Q: The target is the bacterial RelE/StbE replicon stabilization toxin. The site mixes exposed backbone, nonpolar side chains and charges of both signs, so a binder must cover greasy surface without stranding polar groups away from water.

The target sequence: MYEIKFSRKAAKFYQKVDTTTVRRLNAALSILAEDPFSHHSIKRLSGELKGSYRIRIGGIRIIYSVDDSQKIVYIEVIGFRGDVYKK

The starting 80-residue minibinder: QSHLSKREQLEELLELIKKAEKGDKEALEEALRRAKAYAEEVGEPEYAEVFDGMLKRGISPEDAKAIIKIVKRFVLGALQ

Predicted starting complex, target first:
Amino acid sequence: MYEIKFSRKAAKFYQKVDTTTVRRLNAALSILAEDPFSHHSIKRLSGELKGSYRIRIGGIRIIYSVDDSQKIVYIEVIGFRGDVYKK
Amino acid sequence: QSHLSKREQLEELLELIKKAEKGDKEALEEALRRAKAYAEEVGEPEYAEVFDGMLKRGISPEDAKAIIKIVKRFVLGALQ
């Protein structure tokens, strides 16, 4: 079981999205809190994002990193398909 | 005692979460209000913004389980 911590950008995105989008976000965050590694929608990233992970749920993308020793998932960026890698 | 320690605040918050796990929606809303205030007090503005978003949109039954999990992990992490 993992604590979820939010970057400033991710927190602002979460606070501003509509009800339909936040439902998908909450589902994805619940998955990551249980197990940030094994879900079939999770992929390890390479290149500039090496060491980070991505989960996709219903057109939403979350980029995150994991401190497994402290059991913390750091939510770095949340966005819609295609937008997450740009900012 | 008018001045609860941070640990005491978190322990009371955890009791509200236990009630929320049993379906008490008002307990969940109060837990979120207190979690937001605590996050502001301890310099965790990102959590405060997320909890505020949960409160402003309202809590649907579909979301309650996920929201409870997020807030509970915040509280348990802070107690360590």

How do they meet?

A: Binder helix 3 runs from the target's strand at Glu3 to Phe6 across to its Tyr14 and Val22. Binder helix 4 lies along target residues Arg23 to Glu34 and reaches the target's N terminus. All structures and outcomes here are model-based predictions, untested by experiment.

Q: How do asparagine in place of Tyr47 and histidine in place of Arg57, both in helix 3, alter the way the binder recognises the target?

A: Predicted recognition improves greatly. Asn47 keeps tyrosine's hydrogen bond to the backbone of target Ile4 while shedding its other contacts. Arg57 bonds to the target backbone at Tyr14, Gln15 and Val17; histidine keeps the Val17 bond and the packing against Val22, adds contact with Asp18 and bonds to Thr19. Compact polar side chains may fit better, though neither replacement can take sole credit. Both are carried forward.

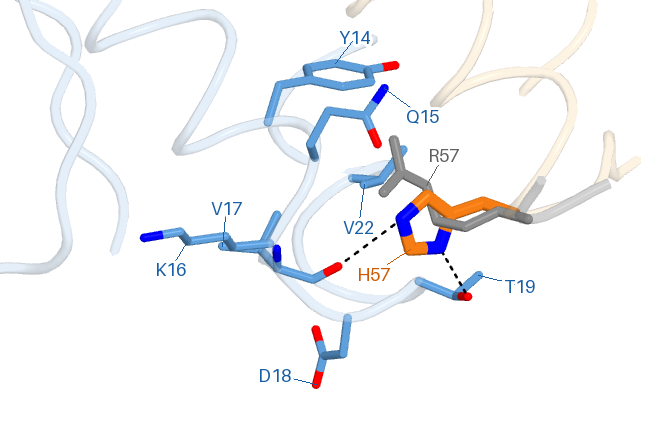
Histidine (orange) in place of binder Arg57 (gray), with target residues including Val17, Thr19 and Val22 in blue. Dashes in these pictures mark polar contacts in a single prediction; the text counts only contacts that most of the models share.

Q: Is lysine in place of Arg73, in helix 4, a favourable change?

A: No, it is predicted to be unfavourable, so arginine stays. Both side chains are positive and rest against target Met1 and Tyr2, so the contacts leave the difference unexplained.

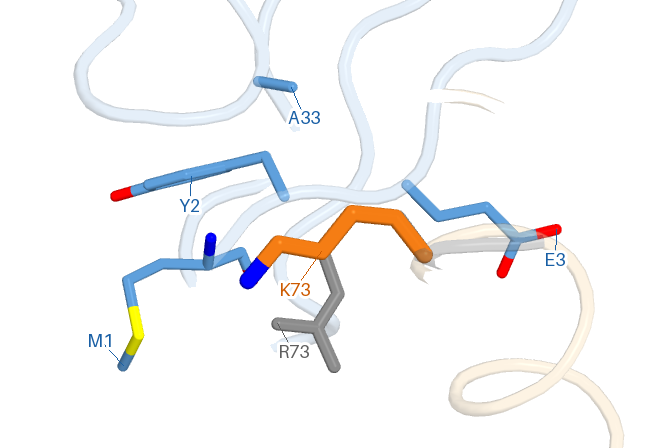
Lysine in place of binder Arg73, near target Met1, Tyr2 and Glu3.

Q: In which direction do glutamate in place of Asn47 and leucine in place of Lys56, both in helix 3, push binding?

A: Sharply downward, in the prediction. Glu47 trades the bond to target Ile4 for one to the Phe6 backbone and contact with Lys5. Leu56 loses lysine's faint contact with target Gln15. A charged side chain may suit the strand less than a neutral amide, but either replacement could be responsible.

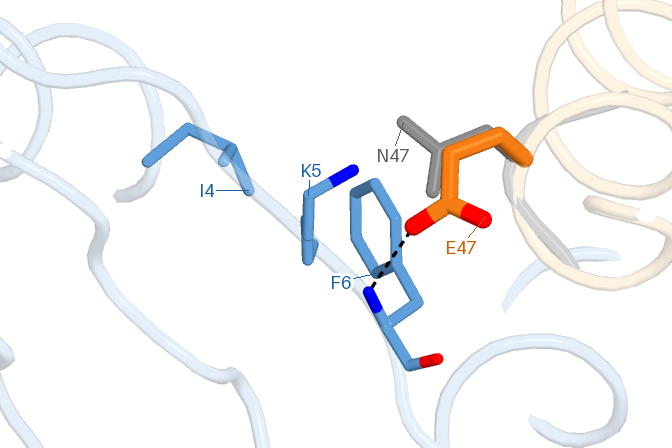
Glutamate in place of binder Asn47, beside target Ile4, Lys5 and Phe6.

Q: How is the thermodynamic favourability of binding affected by glycine in place of both Asp63 and Ile70, in helix 4?

A: It is computed to fall steeply, and no reliable bound arrangement emerges. In the best design so far, Asp63 touches target Arg23 and hydrogen-bonds to Asn26, while Ile70 covers target Leu29. Glycines remove both side chains and may also loosen the helix.

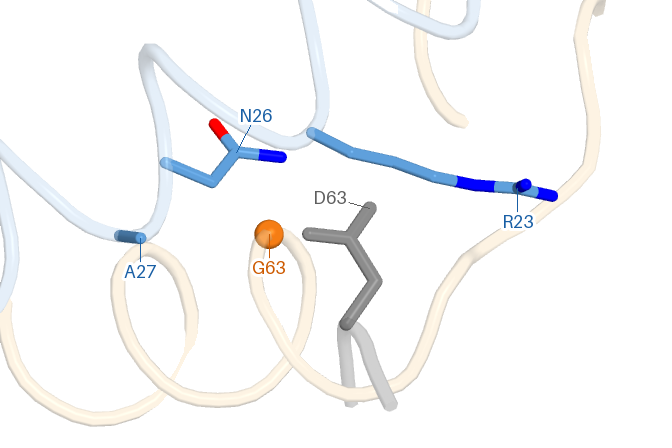
Glycine in place of binder Asp63, overlaid on the earlier complex near target Arg23, Asn26 and Ala27.

Q: What happens to recognition with asparagine in place of Lys56 and leucine in place of Ala66?

A: Modelled recognition becomes far worse, with the binder's placement uncertain. Ala66, in helix 4, sits against target Asn26, where leucine may be too bulky. Lys56 only grazes target Gln15, but its replacement could contribute too.

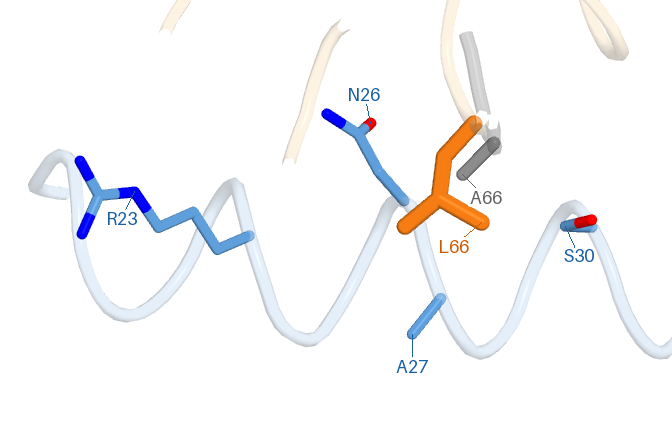
Leucine in place of binder Ala66, near target Asn26, Ala27 and Ser30.

Q: Does methionine in place of His57 favour binding?

A: No, it is predicted to be strongly unfavourable, leaving no convincing complex. Histidine hydrogen-bonds to target Thr19 and the Val17 backbone. Methionine offers packing but no comparable bonds, which suggests that the ring's polar atoms matter.

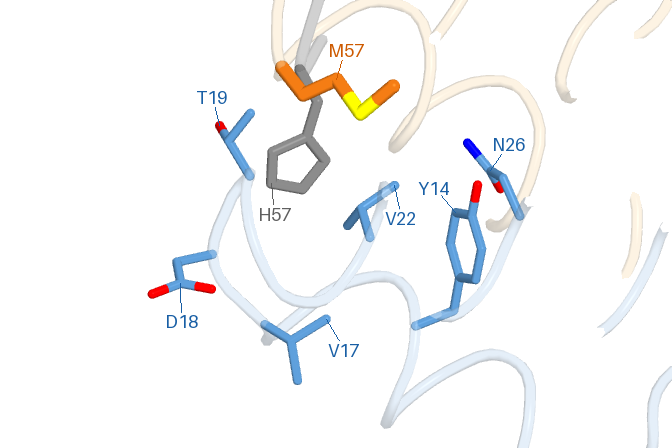
Methionine in place of binder His57, near target Val17, Thr19 and Val22.

Q: Which way does binding move with glycine in place of Glu49 and valine in place of Gly53, both in helix 3?

A: Predicted binding moves downward. Gly49 loses glutamate's contact with target Ala11 and the bond from its own backbone to target Gln15. Val53 presses against target Tyr14, Gln15 and Val22, where glycine makes little contact. Yet hydrogen bonds from binder Asp52, His57 and Lys69 disappear, so the added bulk may wedge the partners apart, or the new glycine may weaken the helix.

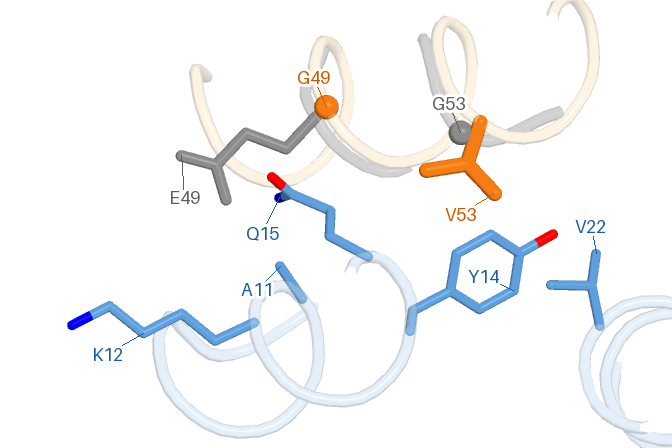
Valine in place of binder Gly53 and glycine in place of Glu49, near target Ala11, Tyr14, Gln15 and Val22.

Q: How does thermodynamic favourability respond to leucine in place of Asp52 and arginine in place of Ser60?

A: It is expected to go down. Leu52, in helix 3, cannot make aspartate's hydrogen bond to target Gln15. In the following loop, Ser60 only brushes target Arg23, whereas arginine brings a like charge close and probably repels it. Helix 4 also loses bonds to target Asn26 and Ser30.

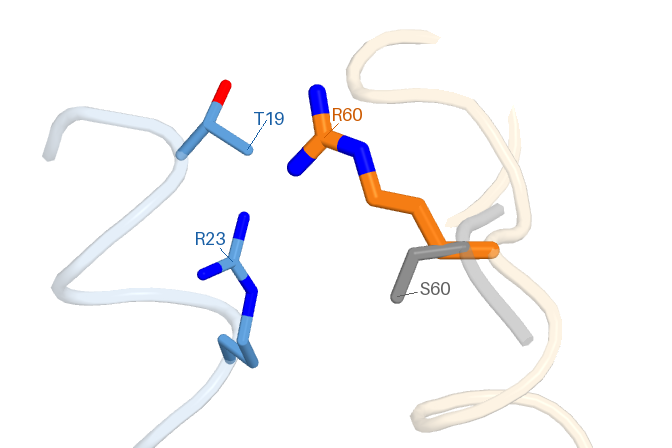
Arginine in place of binder Ser60, near target Thr19 and Arg23.

Q: How does tryptophan in place of Gly53 alter recognition?

A: Predicted recognition worsens greatly, and the mutant has no dependable docking position. Gly53 faces target Tyr14 and Gln15 with hardly any contact. Taken with the valine mutant, this suggests that glycine's small size lets the helix approach closely.

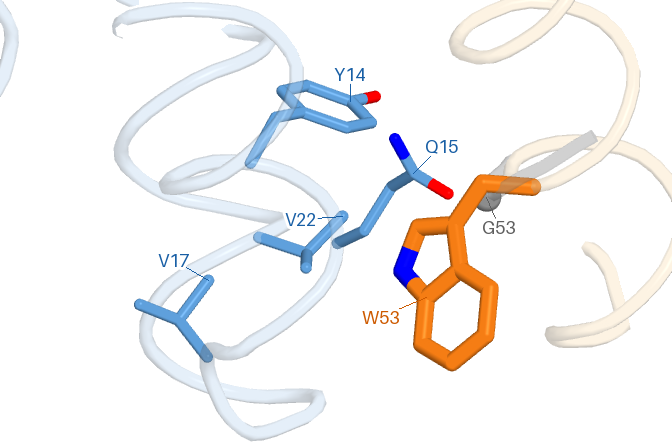
Tryptophan in place of binder Gly53, near target Tyr14, Gln15 and Val22.

Q: Are lysine in place of Glu11 and methionine in place of Glu44 favourable?

A: Yes, the pair is predicted to be favourable, and both join the best design so far. Glu44, in a binder loop, forms a salt bridge with target Lys5 but lies near the negative Glu3. Methionine lies against Lys5 without that repulsion, and binder Asn47 gains contact with target Phe6. This may outweigh the lost salt bridge and lost hydrogen bonds to target Gln15 and Ser30. Binder position 11, in helix 1, makes no lasting target contact either way, though an indirect contribution is possible.

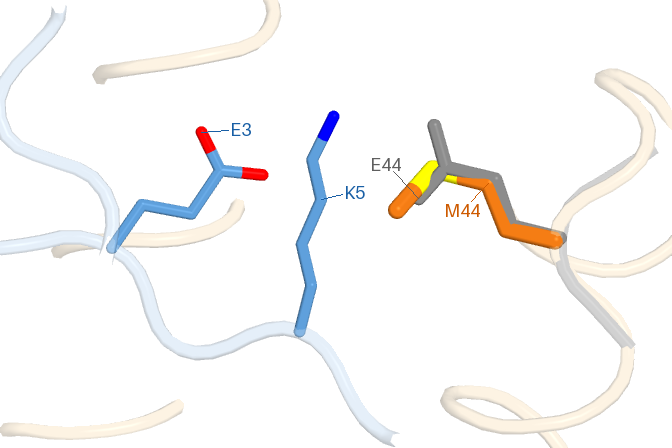
Methionine in place of binder Glu44, beside target Glu3 and Lys5.

Q: In which direction do tryptophan in place of His57 and threonine in place of Ile67 push binding?

A: Far downward, by prediction, with no trustworthy bound structure. Tryptophan may be too large for histidine's niche among target Val17, Asp18, Thr19 and Val22. Ile67, in helix 4, scarcely reaches target Asn26, but threonine is a poorer helix former and could add to the loss.

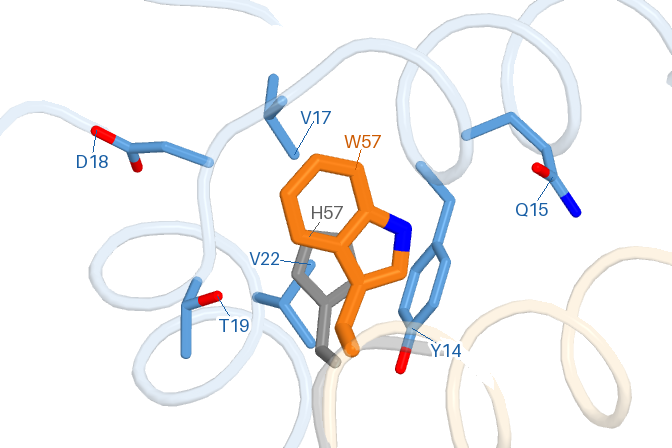
Tryptophan in place of binder His57, overlaid on the earlier complex near target Val17, Thr19 and Val22.

Q: What does phenylalanine in place of Val50 do to the favourability of binding?

A: Computed favourability drops a long way. Valine, in helix 3, nestles among target Phe6, Ala11 and Tyr14. Phenylalanine reaches Leu29 but leaves Ala11, and binder Glu46, Asn47 and His57 each lose some packing. New polar contacts elsewhere do not compensate, so the larger ring probably disturbs a close fit.

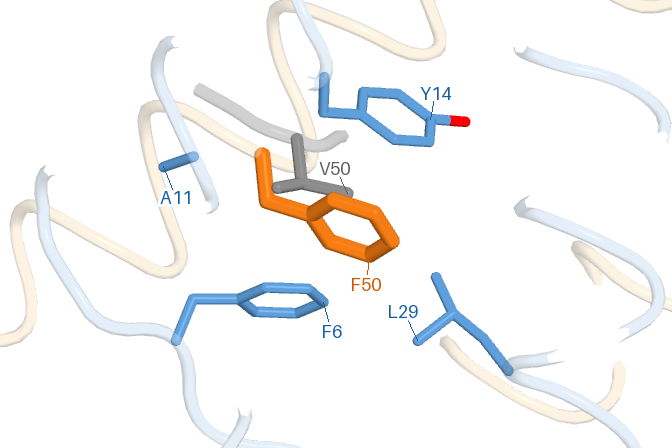
Phenylalanine in place of binder Val50, among target Phe6, Ala11, Tyr14 and Leu29.

Q: How is recognition altered by histidine in place of both Lys56 and Ile67?

A: It is predicted to worsen severely, and the binder cannot be placed with confidence. The original side chains only skim target Gln15 and Asn26, respectively, so their contacts do not explain a loss this large.

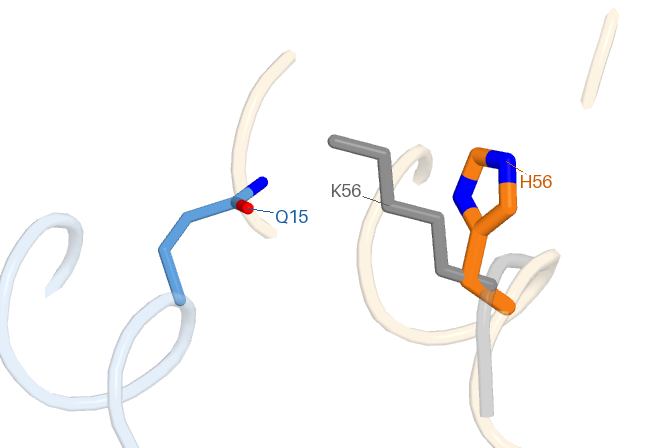
Histidine in place of binder Lys56, overlaid on the earlier complex near target Gln15.

Q: Is alanine in place of Arg73 a favourable change?

A: Yes, the prediction is favourable, and alanine is carried forward. It gives up arginine's bond to the backbone of target Met1 and its contact with Tyr2, but still touches Met1. Binder Lys72 now meets Met1 too, and Ile70 gains target Asn26 and Ser30, although Glu49 leaves target Ala11. Since lysine fares worse than arginine, the benefit may come from a much shorter side chain letting helix 4 settle.

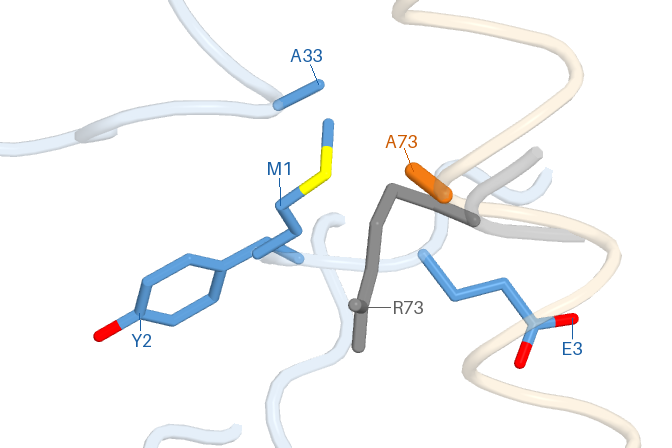
Alanine in place of binder Arg73, near target Met1, Tyr2 and Glu3.

Q: Which way does alanine in place of Met54, in helix 3, push binding?

A: Modelled binding goes steeply downward. Methionine makes only glancing contact with target Tyr14 and Asn26, and alanine actually rests against Tyr14. However, binder His57 loses its hold on target Asp18 and Thr19, while gaining a bond to the Tyr14 backbone. Methionine may therefore support the geometry that positions the histidine.

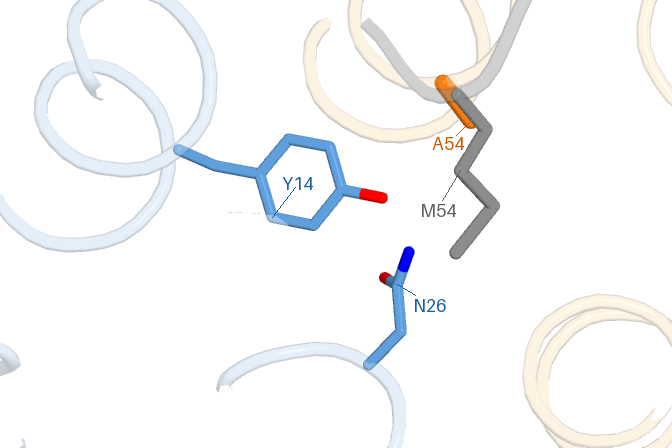
Alanine in place of binder Met54, near target Tyr14 and Asn26.

Q: How is thermodynamic favourability affected by histidine in place of Asp52 and isoleucine in place of Lys72?

A: It is essentially unaffected in the prediction, and neither replacement is kept. By now Asp52 only grazes target Gln15, as does histidine. In helix 4, isoleucine leans on target Met1 as lysine does, so that contact seems not to need a charge.

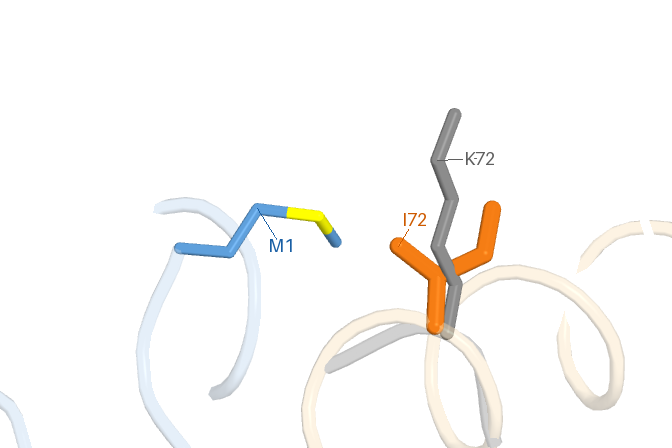
Isoleucine in place of binder Lys72, beside target Met1.

Q: How does glutamine in place of Ile67 alter recognition?

A: Predicted recognition is about unchanged, and isoleucine stays. Both side chains barely reach target Asn26. The mutant loses the bond from binder Asn47 to the target's Phe6 backbone and the salt bridge from binder Glu49 to target Arg8, without evident cost.

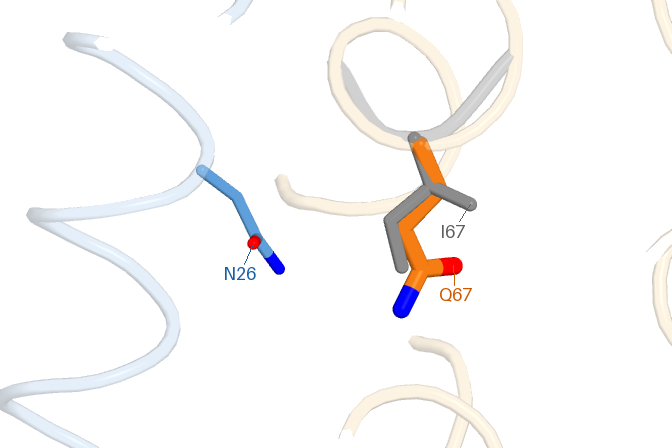
Glutamine in place of binder Ile67, beside target Asn26.

Q: Which design is best overall?

A: The binder carrying Lys11, Met44, Asn47, His57 and Ala73. It is predicted to bind far better than the starting design, and its interface is modelled with confidence.

Its sequence: QSHLSKREQLKELLELIKKAEKGDKEALEEALRRAKAYAEEVGMPENAEVFDGMLKHGISPEDAKAIIKIVKAFVLGALQ

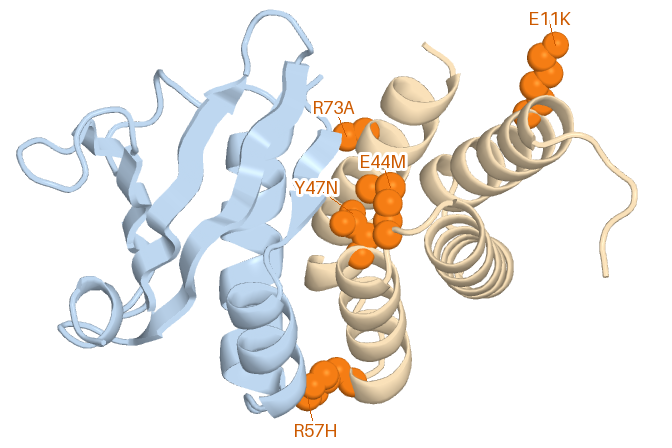
The final complex, with the target pale blue, the binder pale orange and side chains that differ from the start as orange spheres.

Q: What does this target want from a binder?

A: The predictions favour compact hydrogen-bonding side chains at two points on helix 3: Asn47 against the target backbone at Ile4 and Phe6, and His57 against target Thr19. Between them, they favour a modest nonpolar Val50 on target Phe6, Ala11 and Tyr14, a tiny Gly53 and a full-sized Met54. Uncharged Met44 lies on target Lys5, while binder Glu46 and Glu49 pair with target Arg8.

On helix 4, the favoured design has Asp63 bonding to target Asn26 with small Ala66 alongside, nonpolar Ile70 covering target Leu29, Lys69 pairing with target Glu34, and short Ala73 at target Met1.

The predictions argue against extra bulk at binder positions 50 and 53, replacing His57 with a greasy side chain, and trimming Met54. Less certainly, because the replacements come in pairs, they also disfavour glycines at 63 and 70, bulk at 66, glutamate at 47, replacing Lys56, and like charges beside target Glu3 or Arg23.